# Designing a minibinder for a polyhydroxyalkanoic acid system protein

The target was a polyhydroxyalkanoic acid system family protein from a Hyphomicrobiales bacterium.

Target sequence: MPQPVTFTISHRLGKDEAARRLRKGFADLPTNFTPLFRINDQRWTGDRFDFSLSALAQLITGTVEVFDDNVRVELILPSLLARFASQIPGLIQREARLMLEKK

Starting binder: SNKEEKMKKVYALIVSIIIGMIIYFLRKYDPDLEVEITFENFSPHRKFIEKQAKKIAKAKNKEELAKKIIEVIKEAEEIAEEN

The predicted pose of the binder on its target:
């Protein structure tokens, strides 16, 4: 059962300005920094930003939600990088997320 | 010293890159913006991650940001390949 890394980053920008800065920032970056680090995809839906990237040939996906005074980030790390988090393959990973709290 | 601790450091460096990019974008037009990072779960090396992320976020422009990211990911590669 994978353990996502979840954290918040505070700000005082307000939701609309923070979202604007993040949207512009990620849109303006190159996608291929080095063979070891690449941004594969990014997608905005309202105040939510979904991305995927490759780091050391490992697929990492993430979600950023923008609020008035913070952004909340959830990262899904592969089993190799989150050894004691019991990383599960993508199909099982989706099911594990739904079952994470048994609710 | 053990392999598990080395992997946690690799993880910390990668997470630091992601957080650093986010902070860089949030304060791009406001260098005085103060941010706090609060981990809600699983946070080995949280102080190290915060320090590294803030160093990355101090980049003056996107070219310098990219160089910092490349340096950090190469450090992570060296640790991962140590065995």
């Amino acid at each position: 059962m994978p353990q996502p890394v979840t954290f918040t980053i505070s700000h005082r920008l307000g939701k609309d300005e923070a979202a604007r800065r993040l949207r512009k920032g990620f849109a303006d970056l190159p996608t291929n920094f080095t063979p070891l680090f690449r941004i594969n995809d990014q997608r905005w839906t309202g105040d939510r930003f979904d991305f995927s990237l490759s780091a050391l040939a490992q697929l990492i996906t993430g979600t950023v939600e923008v609020f008035d005074d913070n952004v909340r980030v959830e990262l899904i790390l592969p089993s190799l990088l989150a050894r004691f988090a019991s990383q599960i393959p993508g199909l099982i990973q989706r099911e594990a997320r739904l079952m994470l709290e048994k609710k | 010293s053990n392999k598990e601790e080395k992997m946690k450091k690799v993880y910390a460096l990668i997470v630091s890159i992601i957080i650093g990019m986010i902070i860089y974008f949030l304060r791009k037009y406001d260098p005085d913006l103060e941010v706090e990072i609060t981990f809600e779960n699983f946070s080995p090396h949280r102080k190290f991650i915060e320090k590294q992320a803030k160093k990355i976020a101090k980049a003056k422009n996107k070219e310098e940001l990219a160089k910092k990211i490349i340096e950090v990911i190469k450090e992570a590669e060296e640790i991962a390949e140590e065995n």

All structures and binding effects described here were computed, and none was measured.

## The strand pairing and the first helix

The first variant changed glutamate 40 to histidine, asparagine 41 to tyrosine, phenylalanine 42 to valine and glutamate 77 to tryptophan. Glu40 had formed a salt bridge with target Arg72, Asn41 had hydrogen-bonded to the target's backbone, Phe42 had lacked a steady partner, and Glu77 had touched target Leu36 and Leu56.

The mutant was predicted to bind about as avidly as the starting design, which remained the baseline. Trp77 reached target Phe84, Ile88 and Leu100, perhaps offsetting the loss of the salt bridge and Asn41's hydrogen bonds.

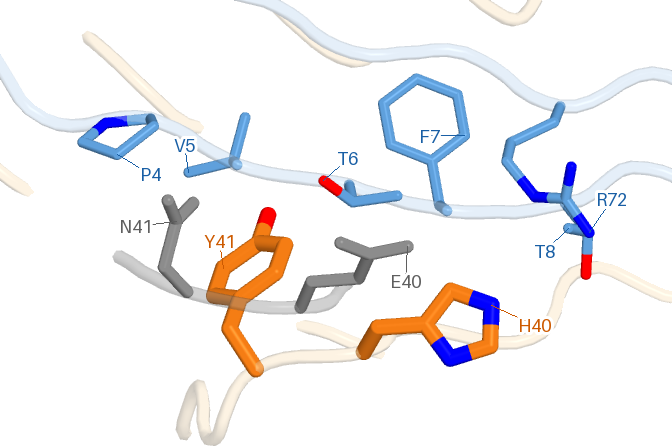
Glutamate 40 to histidine and asparagine 41 to tyrosine near target Thr6 and Arg72, with old side chains gray, new ones orange and target residues blue. These views use one predicted model apiece and draw its polar contacts as dashes; only those that persist from model to model count as bonds in the text.

Next came isoleucine 19 to tyrosine, phenylalanines 25 and 42 to tyrosine, and lysine 74 to methionine. Ile19 had touched target Phe7, Phe25 had covered target Leu22, Gly25, Phe26 and Leu29, and Lys74 had grazed target Leu36. As a result of these mutations, predicted affinity decreased. Tyr25 hydrogen-bonded to the backbone of target Gly25 but left Leu22 and Phe26, while Tyr19 added bulk without new partners. Either could have contributed.

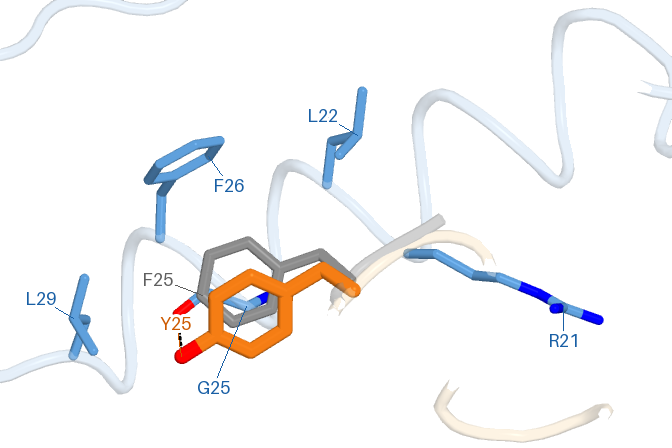
Phenylalanine 25 to tyrosine beside target Leu22, Gly25, Phe26 and Leu29.

Another variant combined phenylalanine 25 to lysine, valine 35 to glutamine, threonine 38 to serine and glutamate 77 to tyrosine. Val35 had rested on target Ile9, and Thr38 had paired with target Thr8 through the backbone. The variant showed essentially unchanged binding in the model. Ser38 kept that pairing. Lys25 lay against target Leu22 and Leu29 and formed a salt bridge with Asp28, suggesting that its long, charge-tipped chain could stand in for the ring.

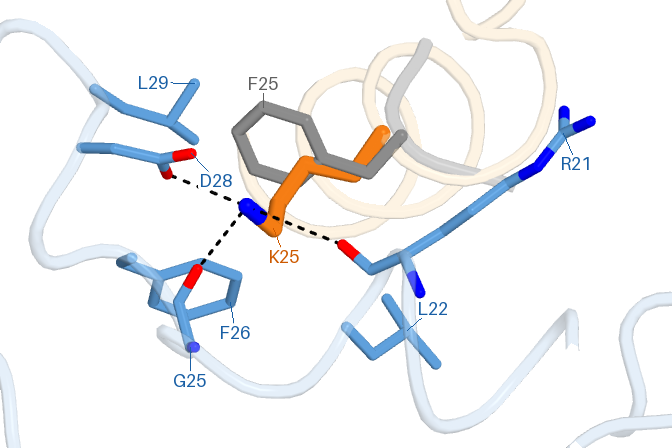
Phenylalanine 25 to lysine near target Leu22, Asp28 and Leu29.

Valine 10 to tyrosine and tyrosine 11 to isoleucine accompanied valine 35 to methionine and alanine 66 to leucine. Val10 had grazed target Leu56, Tyr11 had touched target Val5 and Leu77, and Ala66 had met target Phe33. This mutant was expected to bind much as the baseline did. Tyr10 and Ile11 reached target Leu80, and Leu66 spread onto target Leu29, Pro30 and Phe37. The first helix both gained and lost contacts, so packing may simply have been redistributed.

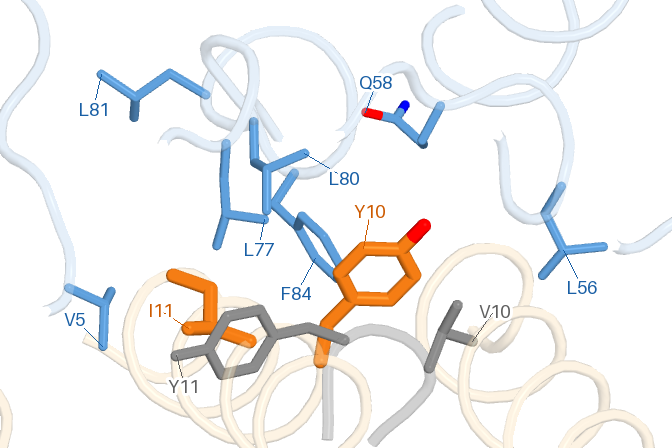
Tyrosine 11 to isoleucine and valine 10 to tyrosine near target Leu77, Leu80 and Phe84.

Lysine 8 to glutamate and alanine 80 to leucine altered positions without lasting target contacts. With these mutations, computed affinity held. Leu80 of the binder met target Leu56 as binder Glu77 let go of it, apparently an even exchange.

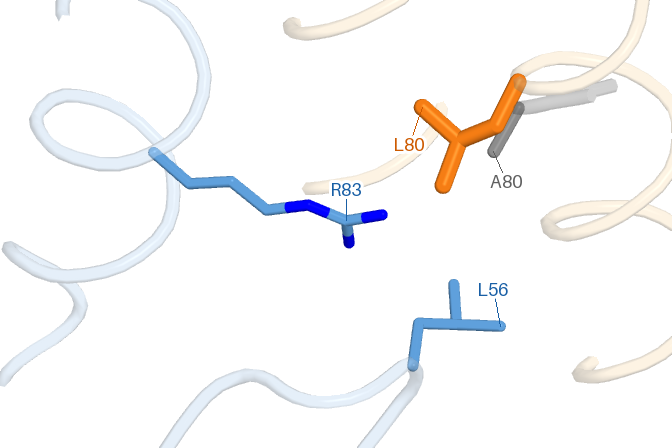
Alanine 80 to leucine beside target Leu56 and Arg83.

## The hydrophobic groove and its borders

The next variant carried tyrosine 11 to histidine, leucine 26 to histidine, glutamate 34 to alanine and glutamate 36 to leucine. Leu26 had nestled among target Leu13, Ala18 and Leu22. Glu34 had brushed target Ser10, to which Glu36 was hydrogen-bonded through its backbone.

The variant showed far poorer predicted binding. It could not be placed reliably on the target, leaving no contacts to interpret. Polar histidines at hydrophobic sites along the first helix were one plausible cause.

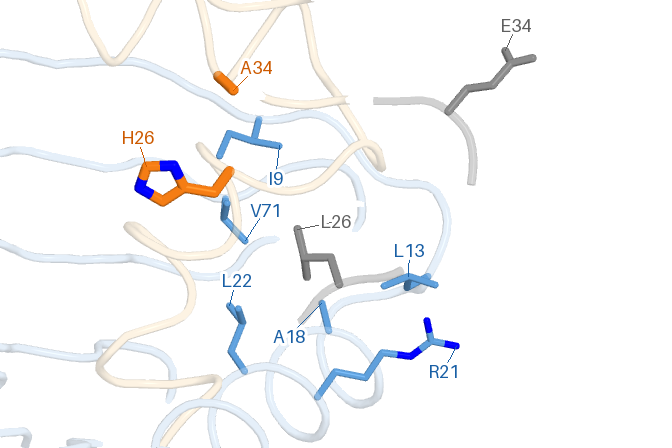
Leucine 26 to histidine and glutamate 34 to alanine, overlaid on the baseline pose near target Leu13, Ala18 and Leu22.

Isoleucine 18 to glutamate was tried with phenylalanine 25 to aspartate, phenylalanine 39 to histidine and isoleucine 69 to leucine. Ile18 had contacted target Leu53 and Leu75, Phe39 target Val5 and Phe7, and Ile69 target Phe33 and Phe37. The mutant was predicted to bind less avidly than the baseline. The binder shifted, every mutated position lost former partners, and Glu18 lay against target Phe51. Burying a carboxylate among nonpolar groups was probably costly, because it gives up favorable contact with water.

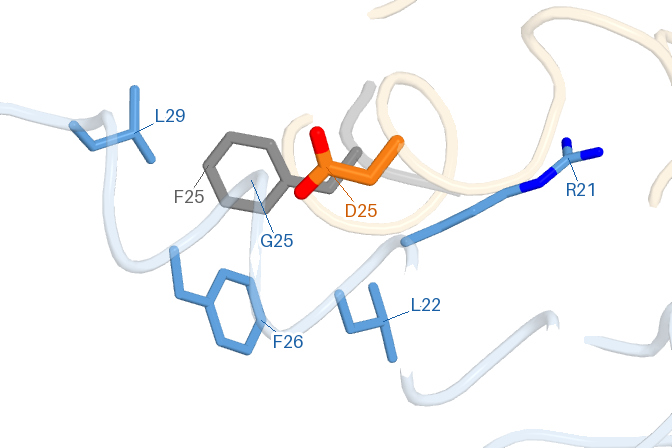
Phenylalanine 25 to aspartate near target Leu22, Gly25 and Leu29.

Isoleucine 37 to valine was paired with glutamate 50 to leucine. Ile37 had only skimmed the target strand from Phe7 to Ile9, and Glu50, in the second helix, had no regular partner. After these mutations, modelled affinity stayed about level. Val37 settled against target Phe7 and Ile9 while Leu50 remained unengaged, perhaps too modest a change to matter.

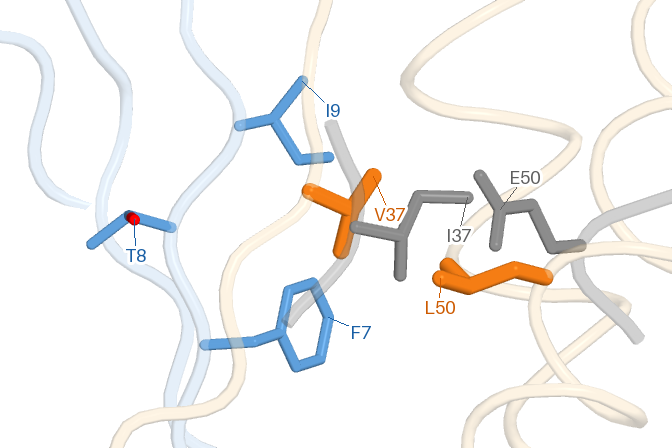
Isoleucine 37 to valine and glutamate 50 to leucine, shown with target Phe7, Thr8 and Ile9.

Isoleucine 22 to alanine came with leucine 65 to lysine. Ile22 had sat against target Ile9 and Phe26, whereas Leu65 had scarcely reached target Leu29. This variant showed much poorer binding in the prediction. Ala22 made only glancing contacts, and binder residues 15, 39 and 77 also lost packing. A cavity at position 22 seemed the likeliest cause, although Lys65 might also have disturbed the binder's fold.

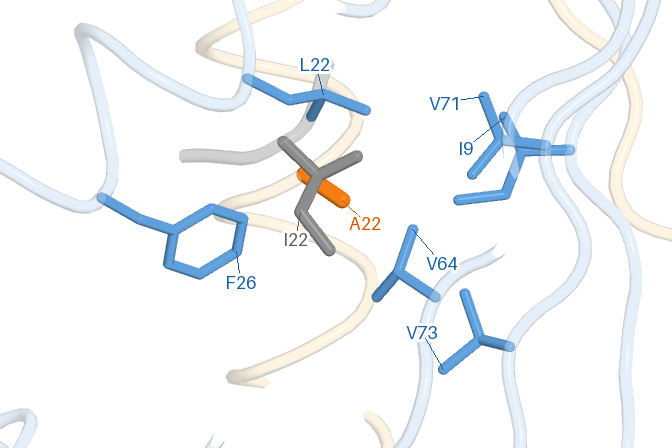
Isoleucine 22 to alanine among target Ile9, Leu22, Phe26 and Val73.

## The helical faces and the loop after the first helix

Lysine 3 to leucine, valines 10 and 15 to isoleucine, and alanine 66 to valine were introduced together. Lys3 had lacked a stable contact, while Val10, Val15 and Ala66 had lain by target Leu56, Leu75 and Phe33, respectively. The mutant was expected to bind more avidly than the baseline, and it became the new one.

Ile15 now met target Val5, and Val66 added target Pro30, while Leu3 and Ile10 made only light contact. Binder Tyr11, Ile14 and Met21 also gained partners. Slightly larger nonpolar side chains may have tightened the fit, but no single mutation could be credited.

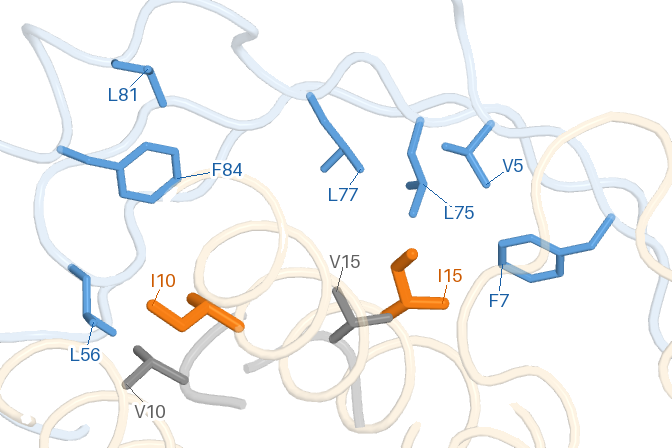
Valines 15 and 10 to isoleucine near target Val5, Leu75 and Phe84.

On that background came methionine 21 to isoleucine and tyrosine 29 to glutamate. Met21 had touched target Phe26, and Tyr29 had leaned on target Arg21. As a result of the pair, predicted affinity increased, and both were carried forward. Ile21 added target Leu29, and Glu29 formed a salt bridge with target Arg20 despite the nearby negative charge of target Glu17. Either gain may have outweighed binder Phe25 losing target Leu22 and Phe26.

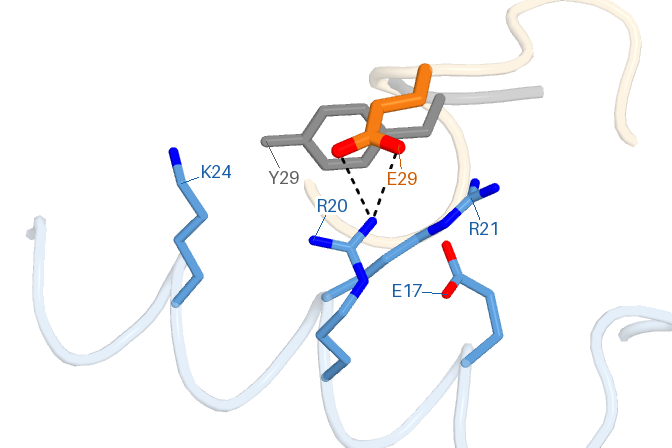
Tyrosine 29 to glutamate beside target Glu17, Arg20 and Arg21.

Leucine 33 to phenylalanine and isoleucine 70 to leucine followed. Leu33 had touched target Arg12 and Leu13, and Ile70 target Phe33 and Thr34. The variant showed poorer computed binding. The binder's Phe33 exchanged target Arg12 for His11, and Leu70 left its former partners for target Met99. Both remained hydrophobic, which suggested that shape mattered at one site or both.

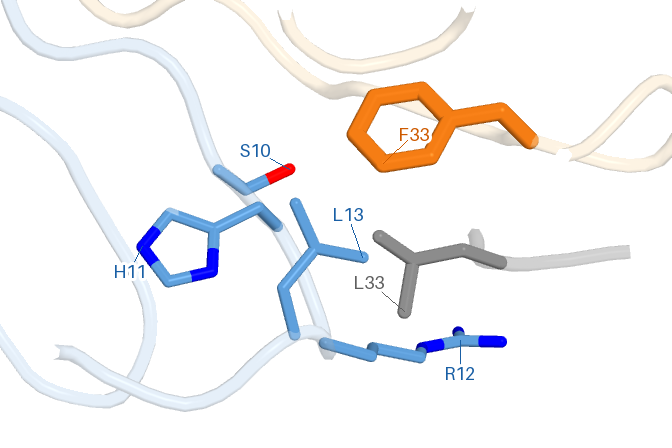
Leucine 33 to phenylalanine near target His11, Arg12 and Leu13.

Leucine 33 to phenylalanine appeared again with glutamate 4 to aspartate, isoleucine 10 to glutamate and glutamate 36 to tyrosine. Glu4 and Ile10 had no persistent contacts in this baseline, and Glu36 had paired with target Ser10. The mutant was predicted to bind far less avidly than the baseline.

Tyr36 kept the backbone bonds, but Glu10 lay against target Phe84, the binder shifted, and its Ile18 lost target Phe51 and Leu53. Disrupted central packing probably mattered, though the mutation responsible was unclear.

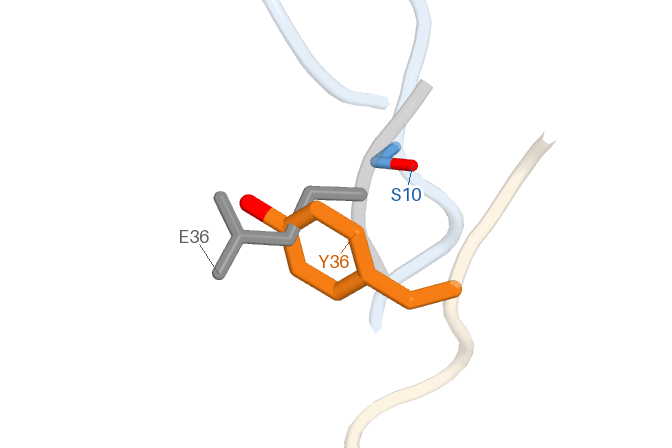
Glutamate 36 to tyrosine opposite target Ser10.

## The loops flanking the strand and the helix contacts

Tyrosine 11 to glutamate joined valine 35 to histidine, glutamate 40 to leucine and isoleucine 69 to tryptophan. Tyr11 had lain against target Leu77 and Pro78, hydrogen-bonding to the latter's backbone. Val35 had touched target Ile9 and Ser10, Glu40 target Thr6 and Arg72, and Ile69 target Phe33 and Phe37.

With these mutations, expected affinity fell sharply. Glu11 lost target Pro78, Leu40 could not form the salt bridge, and Trp69 traded target Phe33 for Leu29. His35 gained a hydrogen bond to target Ser10, seemingly too little to compensate.

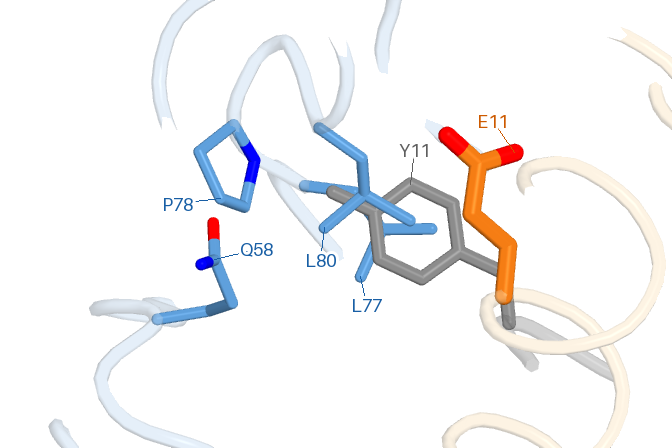
Tyrosine 11 to glutamate near target Leu77, Pro78 and Leu80.

Glutamate 4 to leucine was combined with phenylalanine 42 to valine. Glu4 had been free of the target, while Phe42 by now touched target Val5. The variant showed practically unchanged predicted binding. Neither new side chain held a contact, but binder Met7 and Ile10 gained packing around target Leu80. The ring's contact was probably minor or offset by those gains.

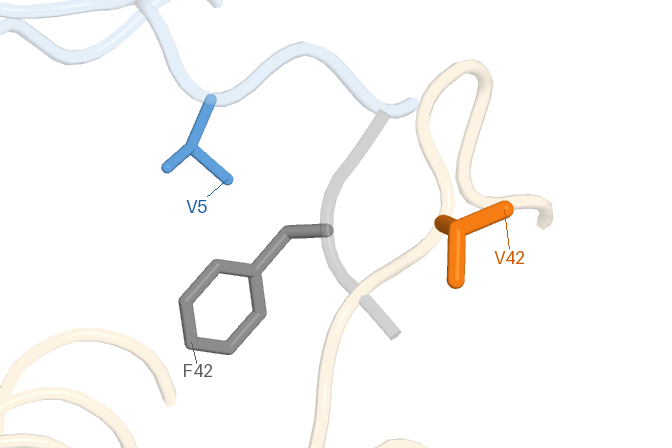
Phenylalanine 42 to valine beside target Val5.

Glutamate 4 to leucine was also tried with isoleucine 14 to valine, where Ile14 had touched target Ala55 and Ile60. This mutant was expected to bind about as well as the baseline. Val14 kept target Ala55 but fell short of Ile60, suggesting that the extra reach contributed little.

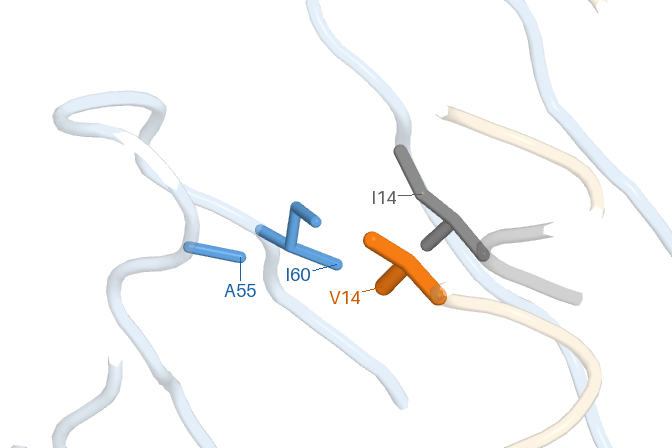
Isoleucine 14 to valine near target Ala55 and Ile60.

Glutamate 29 to tyrosine came with glutamate 40 to aspartate, lysine 54 to asparagine and valine 66 to glutamine. The glutamates had formed salt bridges with target Arg20 and Arg72, Lys54 had no steady partner, and Val66 had touched target Pro30 and Phe33. As a result of these mutations, modelled affinity decreased.

Asp40 kept its bridge, whereas Tyr29 merely brushed target Arg21, and Gln66 put a polar amide against valine's nonpolar partners. The lost bridge, the amide or both could explain the decline.

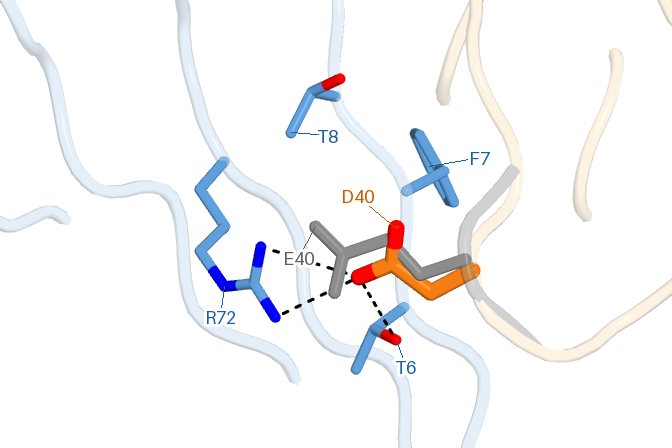
Glutamate 40 to aspartate beside target Thr6 and Arg72.

## The whole interface

The best design by prediction carried lysine 3 to leucine, valines 10 and 15 to isoleucine, methionine 21 to isoleucine, tyrosine 29 to glutamate and alanine 66 to valine.

Final binder: SNLEEKMKKIYALIISIIIGIIIYFLRKEDPDLEVEITFENFSPHRKFIEKQAKKIAKAKNKEELVKKIIEVIKEAEEIAEEN

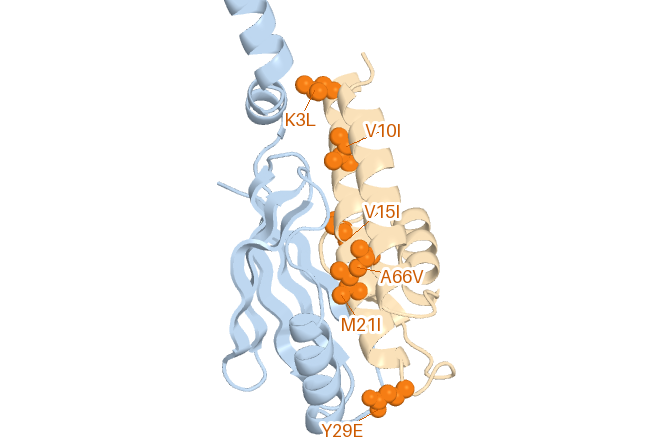
The final complex, with the target pale blue, the binder pale orange and side chains that differ from the start as orange spheres.

The predictions favored a hydrophobic face on the binder's first helix: Tyr11 against target Leu77 and Pro78, Ile18 against target Phe51, Leu53 and Leu75, Ile22 against target Ile9, and Leu26 against target Leu13 and Leu22. On the third helix, they favored branched aliphatic residues, with Val66, Ile69, Ile70 and Ile73 covering the target from Phe33 to Phe37.

Binder positions 36, 38 and 40 paired with the target strand through backbone bonds that survived several side-chain changes, although both variants altering Glu36 fared much worse. Charge appeared acceptable where it had a partner, as with Glu29 near target Arg20 and Glu40 near target Arg72.

The predictions disfavored variants with charged or strongly polar residues at binder positions 10, 11, 18, 26 or 66, alanine at 22, tyrosine or aspartate at 25, phenylalanine at 33, or reshaped side chains at 69 and 70. Because mutations always came in groups, each preference remained an inference. Overall, the models favored modest nonpolar enlargements that preserved the central packing, with paired charges at the rim.